Researcher: The target is a putative nuclease of a predicted toxin-antitoxin system from Spirosomataceae: MRILIDMNLSPVWVQYFTENAFVSKHWSEIGKATDPDRVIFEYANQNGFVVFTHDLDFGAILAATNAKAPSVFQIRSQNLLPEAIGPTVLKCLRDYAGFLNSGCLITLFDQKSKIRLLPLN

The starting design is a 68-residue minibinder: QLTKEDFMEMIVKAYRENKEKYEGDYEPIIDSLDDYVESVIKGLSKKEAKKHRKYYKEFKKVLEEERQ

Predicted structure:
Amino acid sequence: MRILIDMNLSPVWVQYFTENAFVSKHWSEIGKATDPDRVIFEYANQNGFVVFTHDLDFGAILAATNAKAPSVFQIRSQNLLPEAIGPTVLKCLRDYAGFLNSGCLITLFDQKSKIRLLPLN
Amino acid sequence: QLTKEDFMEMIVKAYRENKEKYEGDYEPIIDSLDDYVESVIKGLSKKEAKKHRKYYKEFKKVLEEERQ
């Protein structure tokens, strides 16, 4: 699986994922900060990326389009940096790799996660 | 060997096929999926079968939470 990090999360996640054996790219390496979420969404789908984001907008796109891909991993914790939530994110990625490869929406809160299979509707 | 990842992908695929076949009717979807999973697990060692039953329970928990 490959991880595409949205503009609303720090690029330091790229190094963190690399150090933990995950392939990732930050959107700033690919496109422009002003690109709409739909451009990021379509790029992720076409290139087999899981979208990693703090934003609810990718979930809304999944719901509106009833898409089967890409998988979206939303973090909804208080601290969004690897020092705080990194180990929890890695555990989710490893534990739920089968869901992420098949198409799902994961929402990670401070104390729990929720998983919804795609398509949402 | 059947990894957790491969097993989960097989279950998700079977669930989607059953969802289409039974037109979203939950009970026959799950009954058919239970039978499928048992057929997959039957070829595994006792130790591996126990692990894969746990993975299937995780999948069903995801479905139960979606229905709420």

Where do they meet?

Modeller: Every structure and outcome here is computed, not measured. The target offers a helical stretch from Asp95 to Ser102, a strand from Ile115 to Leu117, and adjoining loops. The binder's first helix lies along the target helix and reaches the loops with Arg16. Its third helix sets Phe59, Val62 and Glu66 against target Phe99 and the strand.

Researcher: Give me a call on Asp6→Lys/Asp31→Lys/Glu66→Gln: keep, cut, or indifferent?

Modeller: Keep; predicted binding improves greatly, making this the incumbent, the best design so far. Gln66, like the glutamate, rests against target Arg116 and hydrogen-bonds to the Leu117 backbone. Binder positions 6 and 31 make no lasting target contact before or after, while Val12 newly touches target Leu117. The swaps all make the binder's net charge more positive, which may matter, but none can be credited alone.

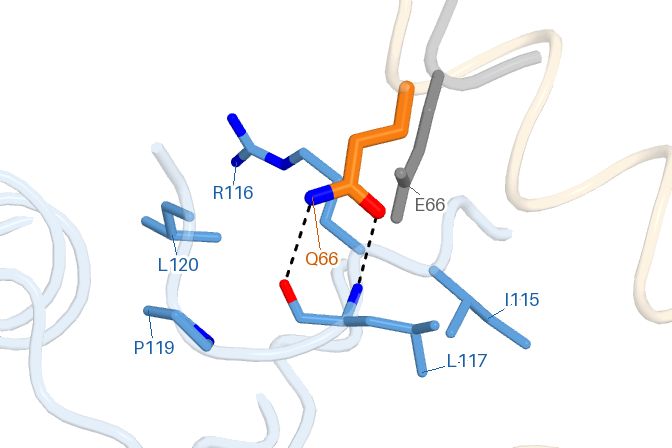
Glu66→Gln near target Arg116 and Leu117, with the old side chain gray, the new one orange and target residues blue. Dashes in these pictures mark polar contacts in a single prediction; the text counts only contacts that most of the models share.

Researcher: Would Glu5→Asp bind better or worse than the incumbent?

Modeller: Worse, by prediction. The shorter side chain, on the first helix, still meets target Ala97 but loses its hydrogen bond to Asn101. That loss need not be the cause: aspartate also holds its charge nearer the backbone and generally suits helices less well.

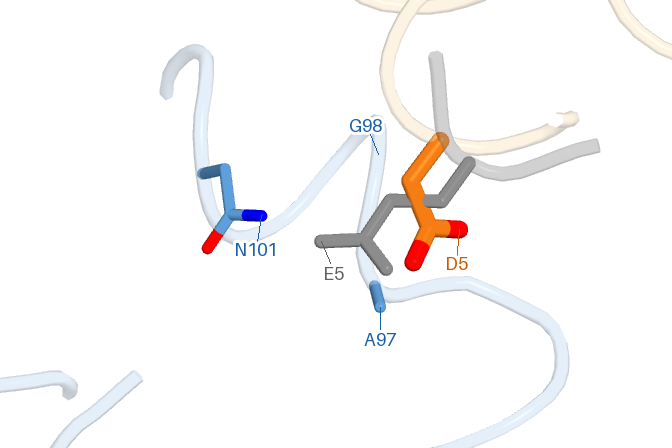
Glu5→Asp beside target Ala97, Gly98 and Asn101.

Researcher: Does Glu9→Ser bind less well than the incumbent?

Modeller: Yes, far less well in the model. Glu9, a helical turn further along, lies against target Gly98 and Asn101 and hydrogen-bonds to the latter. Serine trades all that for a bond to target Ser102, while binder Leu63 replaces Val12 against target Leu117. Serine is probably too short to cover this part of the target helix.

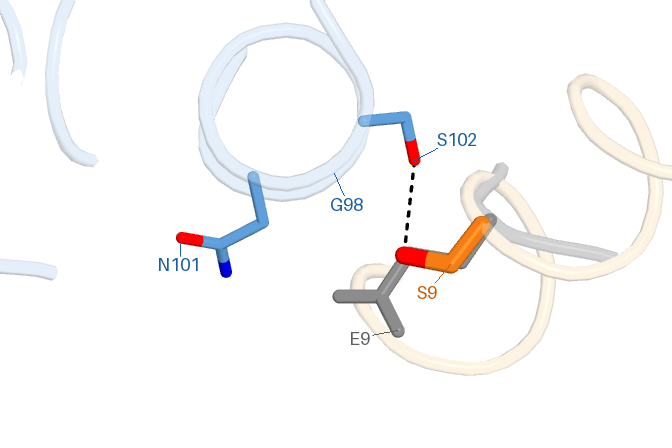
Glu9→Ser beside target Gly98, Asn101 and Ser102.

Researcher: Tell me whether Met8→Gln gains or loses affinity.

Modeller: It gains predicted affinity and becomes the incumbent. Methionine leans on target Gly98 and Phe99. Glutamine keeps both, adds Tyr96, and hydrogen-bonds to the backbone of Asp95 and Gly98. Its amide likely satisfies backbone groups that methionine can only cover. The gain comes although binder Val12 loses target Leu117 and binder Val62 loses target Phe99.

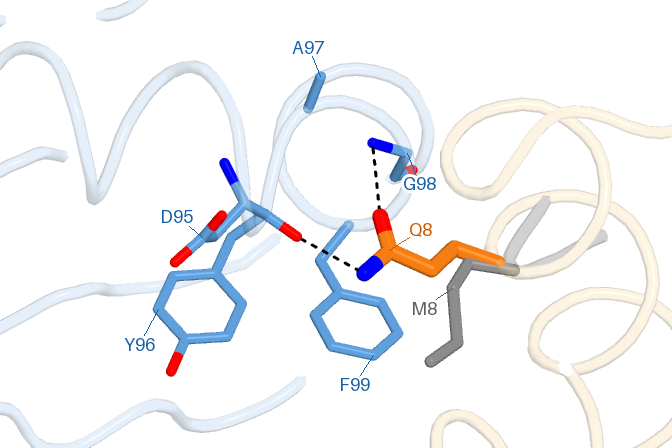
Met8→Gln against the target stretch from Asp95 to Phe99.

Researcher: Your call on Val12→Leu: keep, cut, or indifferent?

Modeller: Cut; modelled binding worsens. Leucine retains valine's contacts with target Phe99 and Ser102 and reaches Leu117, but binder Tyr15 loses its own contact there. New hydrogen bonds, from binder Arg16 and Lys19 to the backbone of target Lys68 and Asn121 respectively, do not compensate. The extra bulk may disturb how the first helix sits.

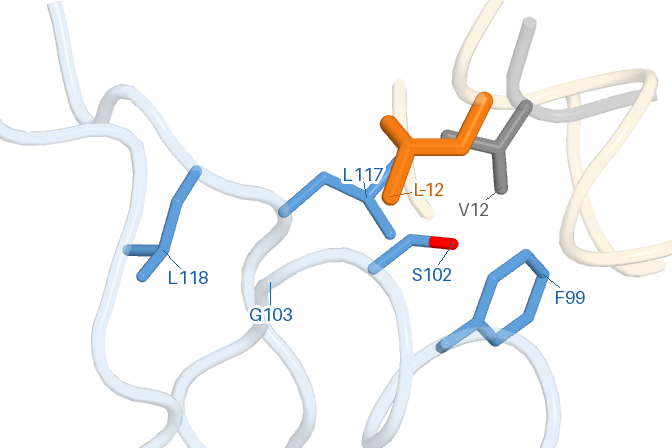
Val12→Leu among target Phe99, Ser102 and Leu117.

Researcher: Would Val62→Ile bind better or worse than the incumbent?

Modeller: Better, as computed, so the swap is carried forward. In the incumbent, this third-helix valine touches only target Ile115. Isoleucine, one carbon larger, reaches Phe99 too, and plausibly fills a hydrophobic gap between the target's helix and strand.

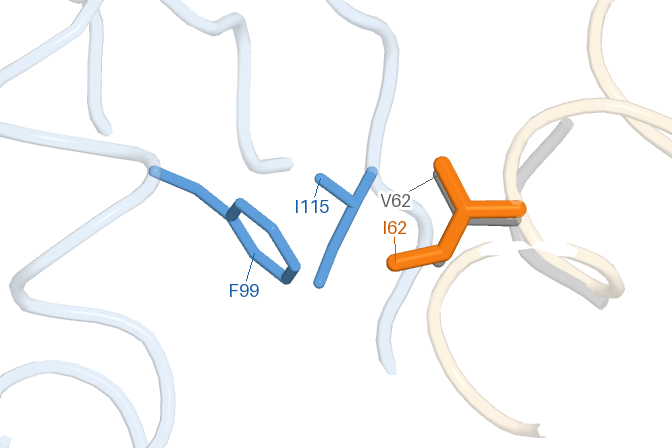
Val62→Ile beside target Phe99 and Ile115.

Researcher: Does Glu5→Val bind less well than this new incumbent?

Modeller: No, it is predicted to bind about as well, and the incumbent stays. Valine keeps the contact with target Ala97 and gives up the hydrogen bond to Asn101. That bond therefore looks dispensable, suggesting that aspartate's penalty has another source.

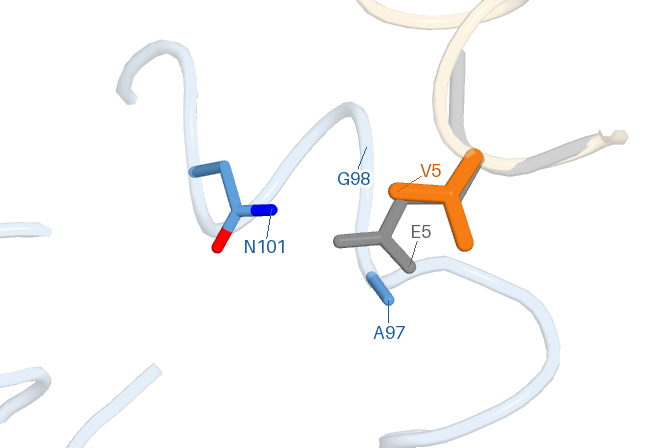
Glu5→Val beside target Ala97, Gly98 and Asn101.

Researcher: Tell me whether Arg16→Gln gains or loses affinity.

Modeller: Neither; predicted affinity is about unchanged, so arginine remains. From the first helix, it hydrogen-bonds to the target backbone at Ser102, Gly103 and Leu118. Glutamine keeps only the Leu118 bond. A flexible polar donor seems sufficient here, even without a positive charge.

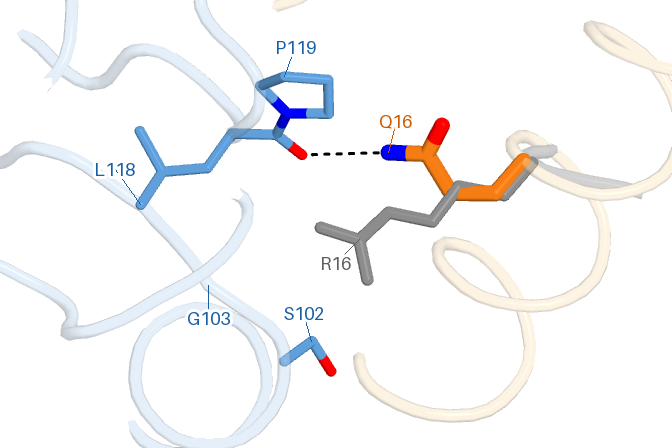
Arg16→Gln near target Ser102, Gly103 and Leu118.

Researcher: Keep, cut, or indifferent on Gln8→Met?

Modeller: Cut; computed binding worsens sharply. Methionine still covers target Gly98 and Phe99, but the backbone hydrogen bonds and the Tyr96 contact disappear. Binder Val12 regains target Leu117 without rescuing the design. This reversal supports the idea that position 8 benefits from a polar tip.

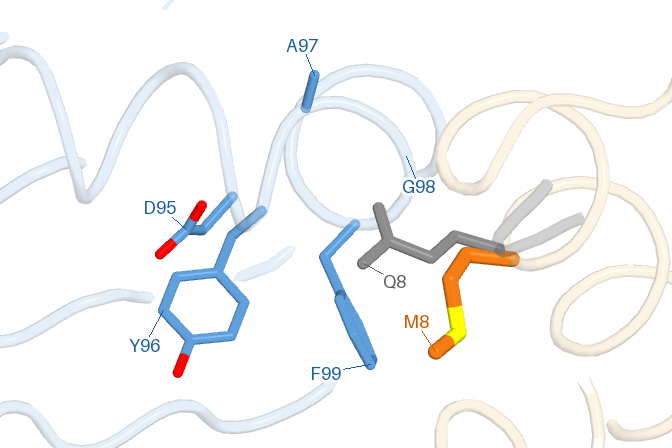
Gln8→Met against the target stretch from Asp95 to Phe99.

Researcher: Would Gln66→Glu bind better or worse than the incumbent?

Modeller: Neither; the prediction is about the same, and glutamine stays. Glutamate preserves the hydrogen bond to the target's Leu117 backbone, though it no longer rests on Arg116. Since undoing this swap costs nothing evident, the earlier three-swap gain may owe more to the lysines, but neither is examined alone.

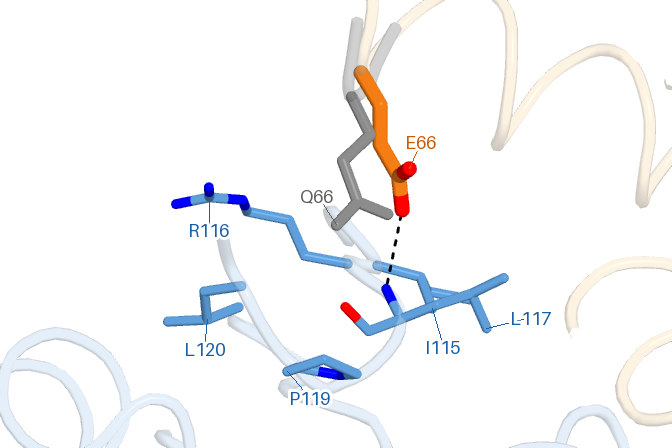
Gln66→Glu near target Ile115, Arg116 and Leu117.

Researcher: Does Arg16→Leu bind less well than the incumbent?

Modeller: Yes, far less well by prediction, and the binder sits differently on the target. Leucine's side chain cannot hydrogen-bond, so the links to target Ser102, Gly103 and Leu118 vanish, and in the new arrangement it touches Tyr96. A polar anchor at these loops may help orient the binder.

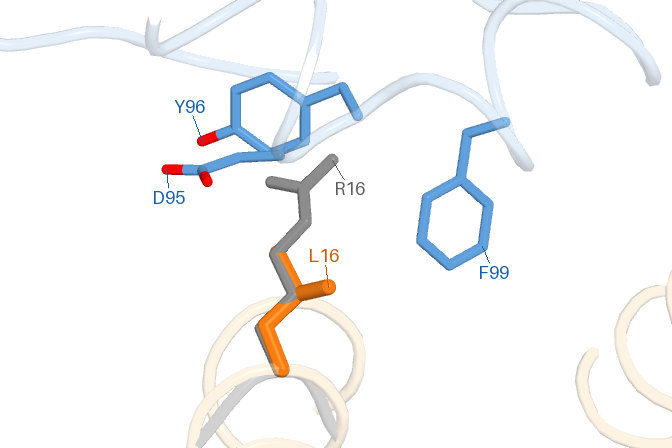
Arg16→Leu near target Asp95, Tyr96 and Phe99, with the old binder overlaid on the new pose.

Researcher: Does Gln8→Ser gain or lose affinity?

Modeller: It loses affinity in the model. Serine stays against target Gly98 and Phe99, but misses Tyr96 and makes neither of glutamine's backbone hydrogen bonds. Polarity alone appears insufficient: the side chain also needs the length to reach its partners.

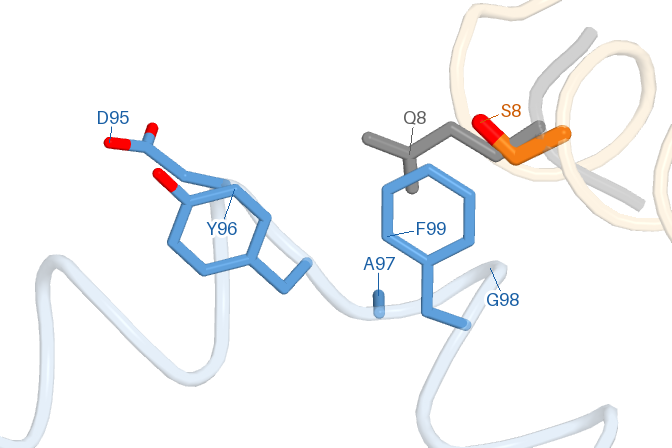
Gln8→Ser against the target stretch from Asp95 to Phe99.

Researcher: Give me a call on Gln8→Glu/Phe59→Ser/Ile62→Val: keep, cut, or indifferent?

Modeller: Cut; predicted binding is much worse. Glu8 keeps the backbone bond to target Gly98 but loses the Asp95 bond and the Tyr96 contact. On the third helix, Ser59 touches target Phe99 but gives up Leu117, while Val62 meets target Tyr96, Phe99 and Ile115. Binder Val12 and Gln66 pick up contacts on the target strand. Losing an amide donor and hydrophobic bulk could both hurt, but their shares cannot be separated.

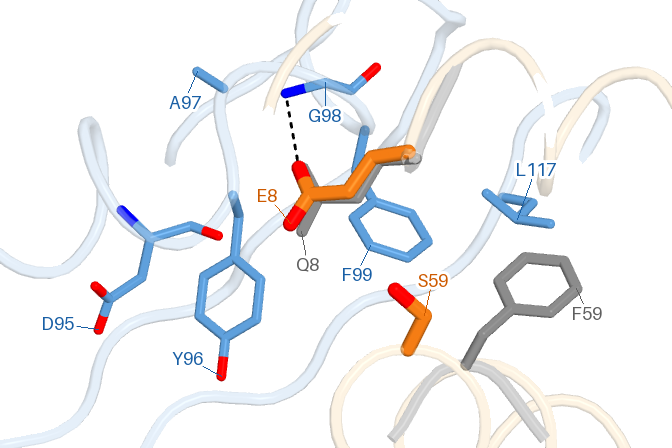
Gln8→Glu/Phe59→Ser near target Asp95, Gly98, Phe99 and Leu117.

Researcher: Would Tyr36→Phe bind better or worse than the incumbent?

Modeller: Neither; expected binding is about level, and the swap is not adopted. Position 36 lies on the binder's second helix, and neither ring makes lasting contact with the target, so the hydroxyl presumably contributes little to the interface.

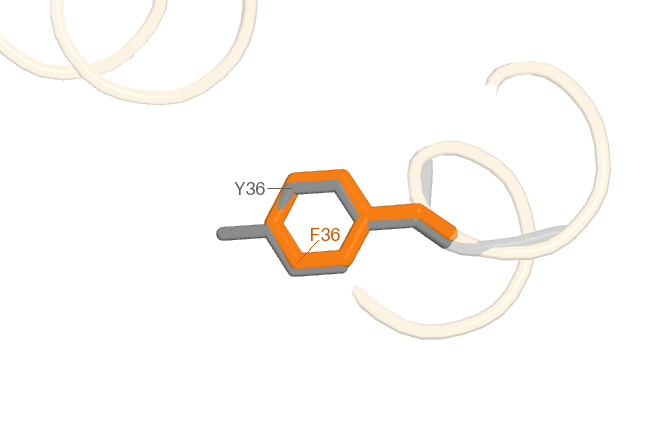
Tyr36→Phe, with no target residue close enough to be drawn.

Researcher: Does Glu5→Gln bind less well than the incumbent?

Modeller: No, about as well in the model, so glutamate remains. Glutamine lies against target Ala97 and Gly98 without bonding to Asn101, and binder Glu9 also stops packing against that asparagine. As with valine, position 5 seems to need neither its charge nor its hydrogen bond.

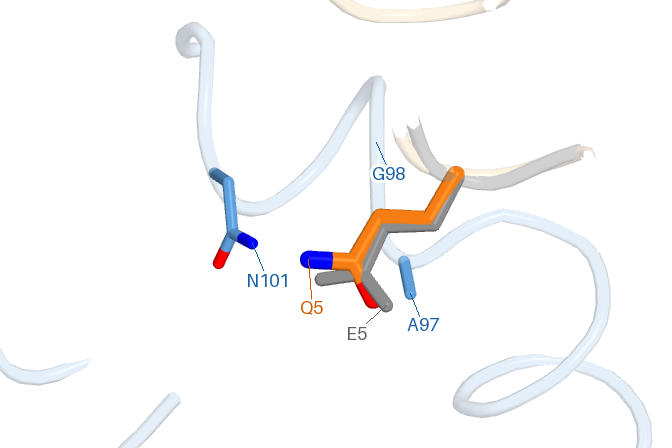
Glu5→Gln beside target Ala97, Gly98 and Asn101.

Researcher: Tell me whether Ile62→Phe gains or loses affinity.

Modeller: Neither; computed affinity is essentially flat, and isoleucine stays. The ring keeps target Phe99 and Ile115 and adds Tyr96. Binder Glu58 also reaches target Tyr96, and binder Leu63 meets target Leu117. These extra contacts bring no evident benefit, perhaps because isoleucine already bridges the hydrophobic patch.

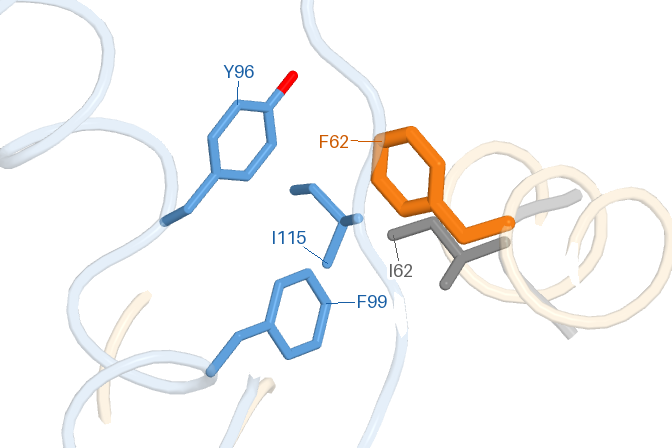
Ile62→Phe among target Tyr96, Phe99 and Ile115.

Researcher: Keep, cut, or indifferent on Lys4→Ser/Leu63→Met/Gln66→Asn?

Modeller: Cut; modelled binding falls steeply. Lys4 only grazes target Asp95, and serine has no lasting contact. Met63 settles on target Leu117, which leucine merely brushes. The shorter Asn66 still meets target Arg116, but its backbone hydrogen bond moves from Leu117 to Ile115. Binder Gln8 gains a bond to the target's Phe99 backbone, and Val12 touches target Leu117. The shifted strand bond might matter, but the contacts do not single out a cause.

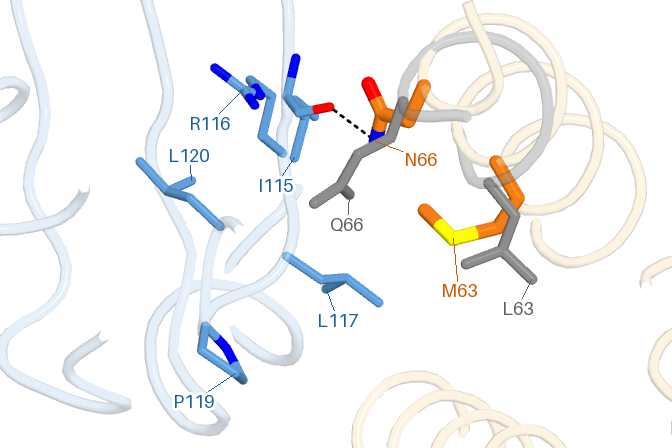
Leu63→Met/Gln66→Asn near target Ile115, Arg116 and Leu117.

Researcher: Would Arg16→Tyr bind better or worse than the incumbent?

Modeller: Worse, by prediction. Tyrosine keeps the backbone bond to target Leu118 and leans on Pro119, but loses the bonds to Ser102 and Gly103. Glutamine loses those too without penalty, so the likelier problem is how a bulky, rigid ring fits against these loops.

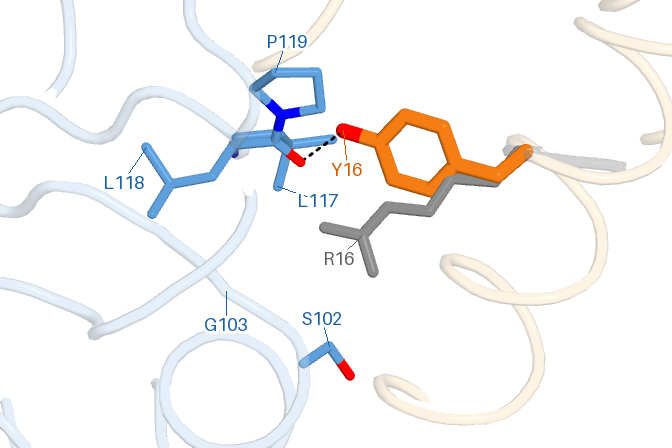
Arg16→Tyr near target Ser102, Gly103, Leu118 and Pro119.

Researcher: Which design is best overall?

Modeller: The one carrying Asp6→Lys/Met8→Gln/Asp31→Lys/Val62→Ile/Glu66→Gln. It is predicted to bind far better than the start, with a confidently modelled interface. Its sequence is: QLTKEKFQEMIVKAYRENKEKYEGDYEPIIKSLDDYVESVIKGLSKKEAKKHRKYYKEFKKILEEQRQ

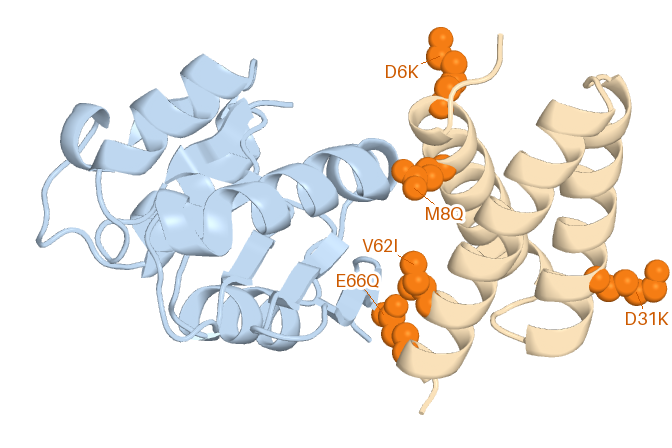
The whole final complex, with the target pale blue, the binder pale orange and side chains that differ from the start as orange spheres.

Researcher: What does this target want from a binder?

Modeller: The predictions favor long polar side chains around a hydrophobic patch formed by target Phe99, Ile115 and Leu117. On the binder's first helix, that means glutamine at 8 to bond with the target backbone, glutamate at 9 against target Asn101, a compact valine at 12, and a flexible donor, arginine or glutamine, at 16. Position 5 accepts glutamate, glutamine or valine.

On the third helix, they favor isoleucine or phenylalanine at 62 to span target Phe99 and Ile115, and glutamine or glutamate at 66 to reach the target's Leu117 backbone. Binder Tyr15 and Phe59 also cover the patch, and Lys6 and Lys31 are worth retaining outside the interface, though none of these is varied alone.

The predictions argue against shortening to aspartate at 5 or serine at 8 or 9, and against methionine at 8, leucine at 12, and leucine or tyrosine at 16. The combinations containing Ser59 or Asn66 are also best avoided, although neither residue can be blamed on its own.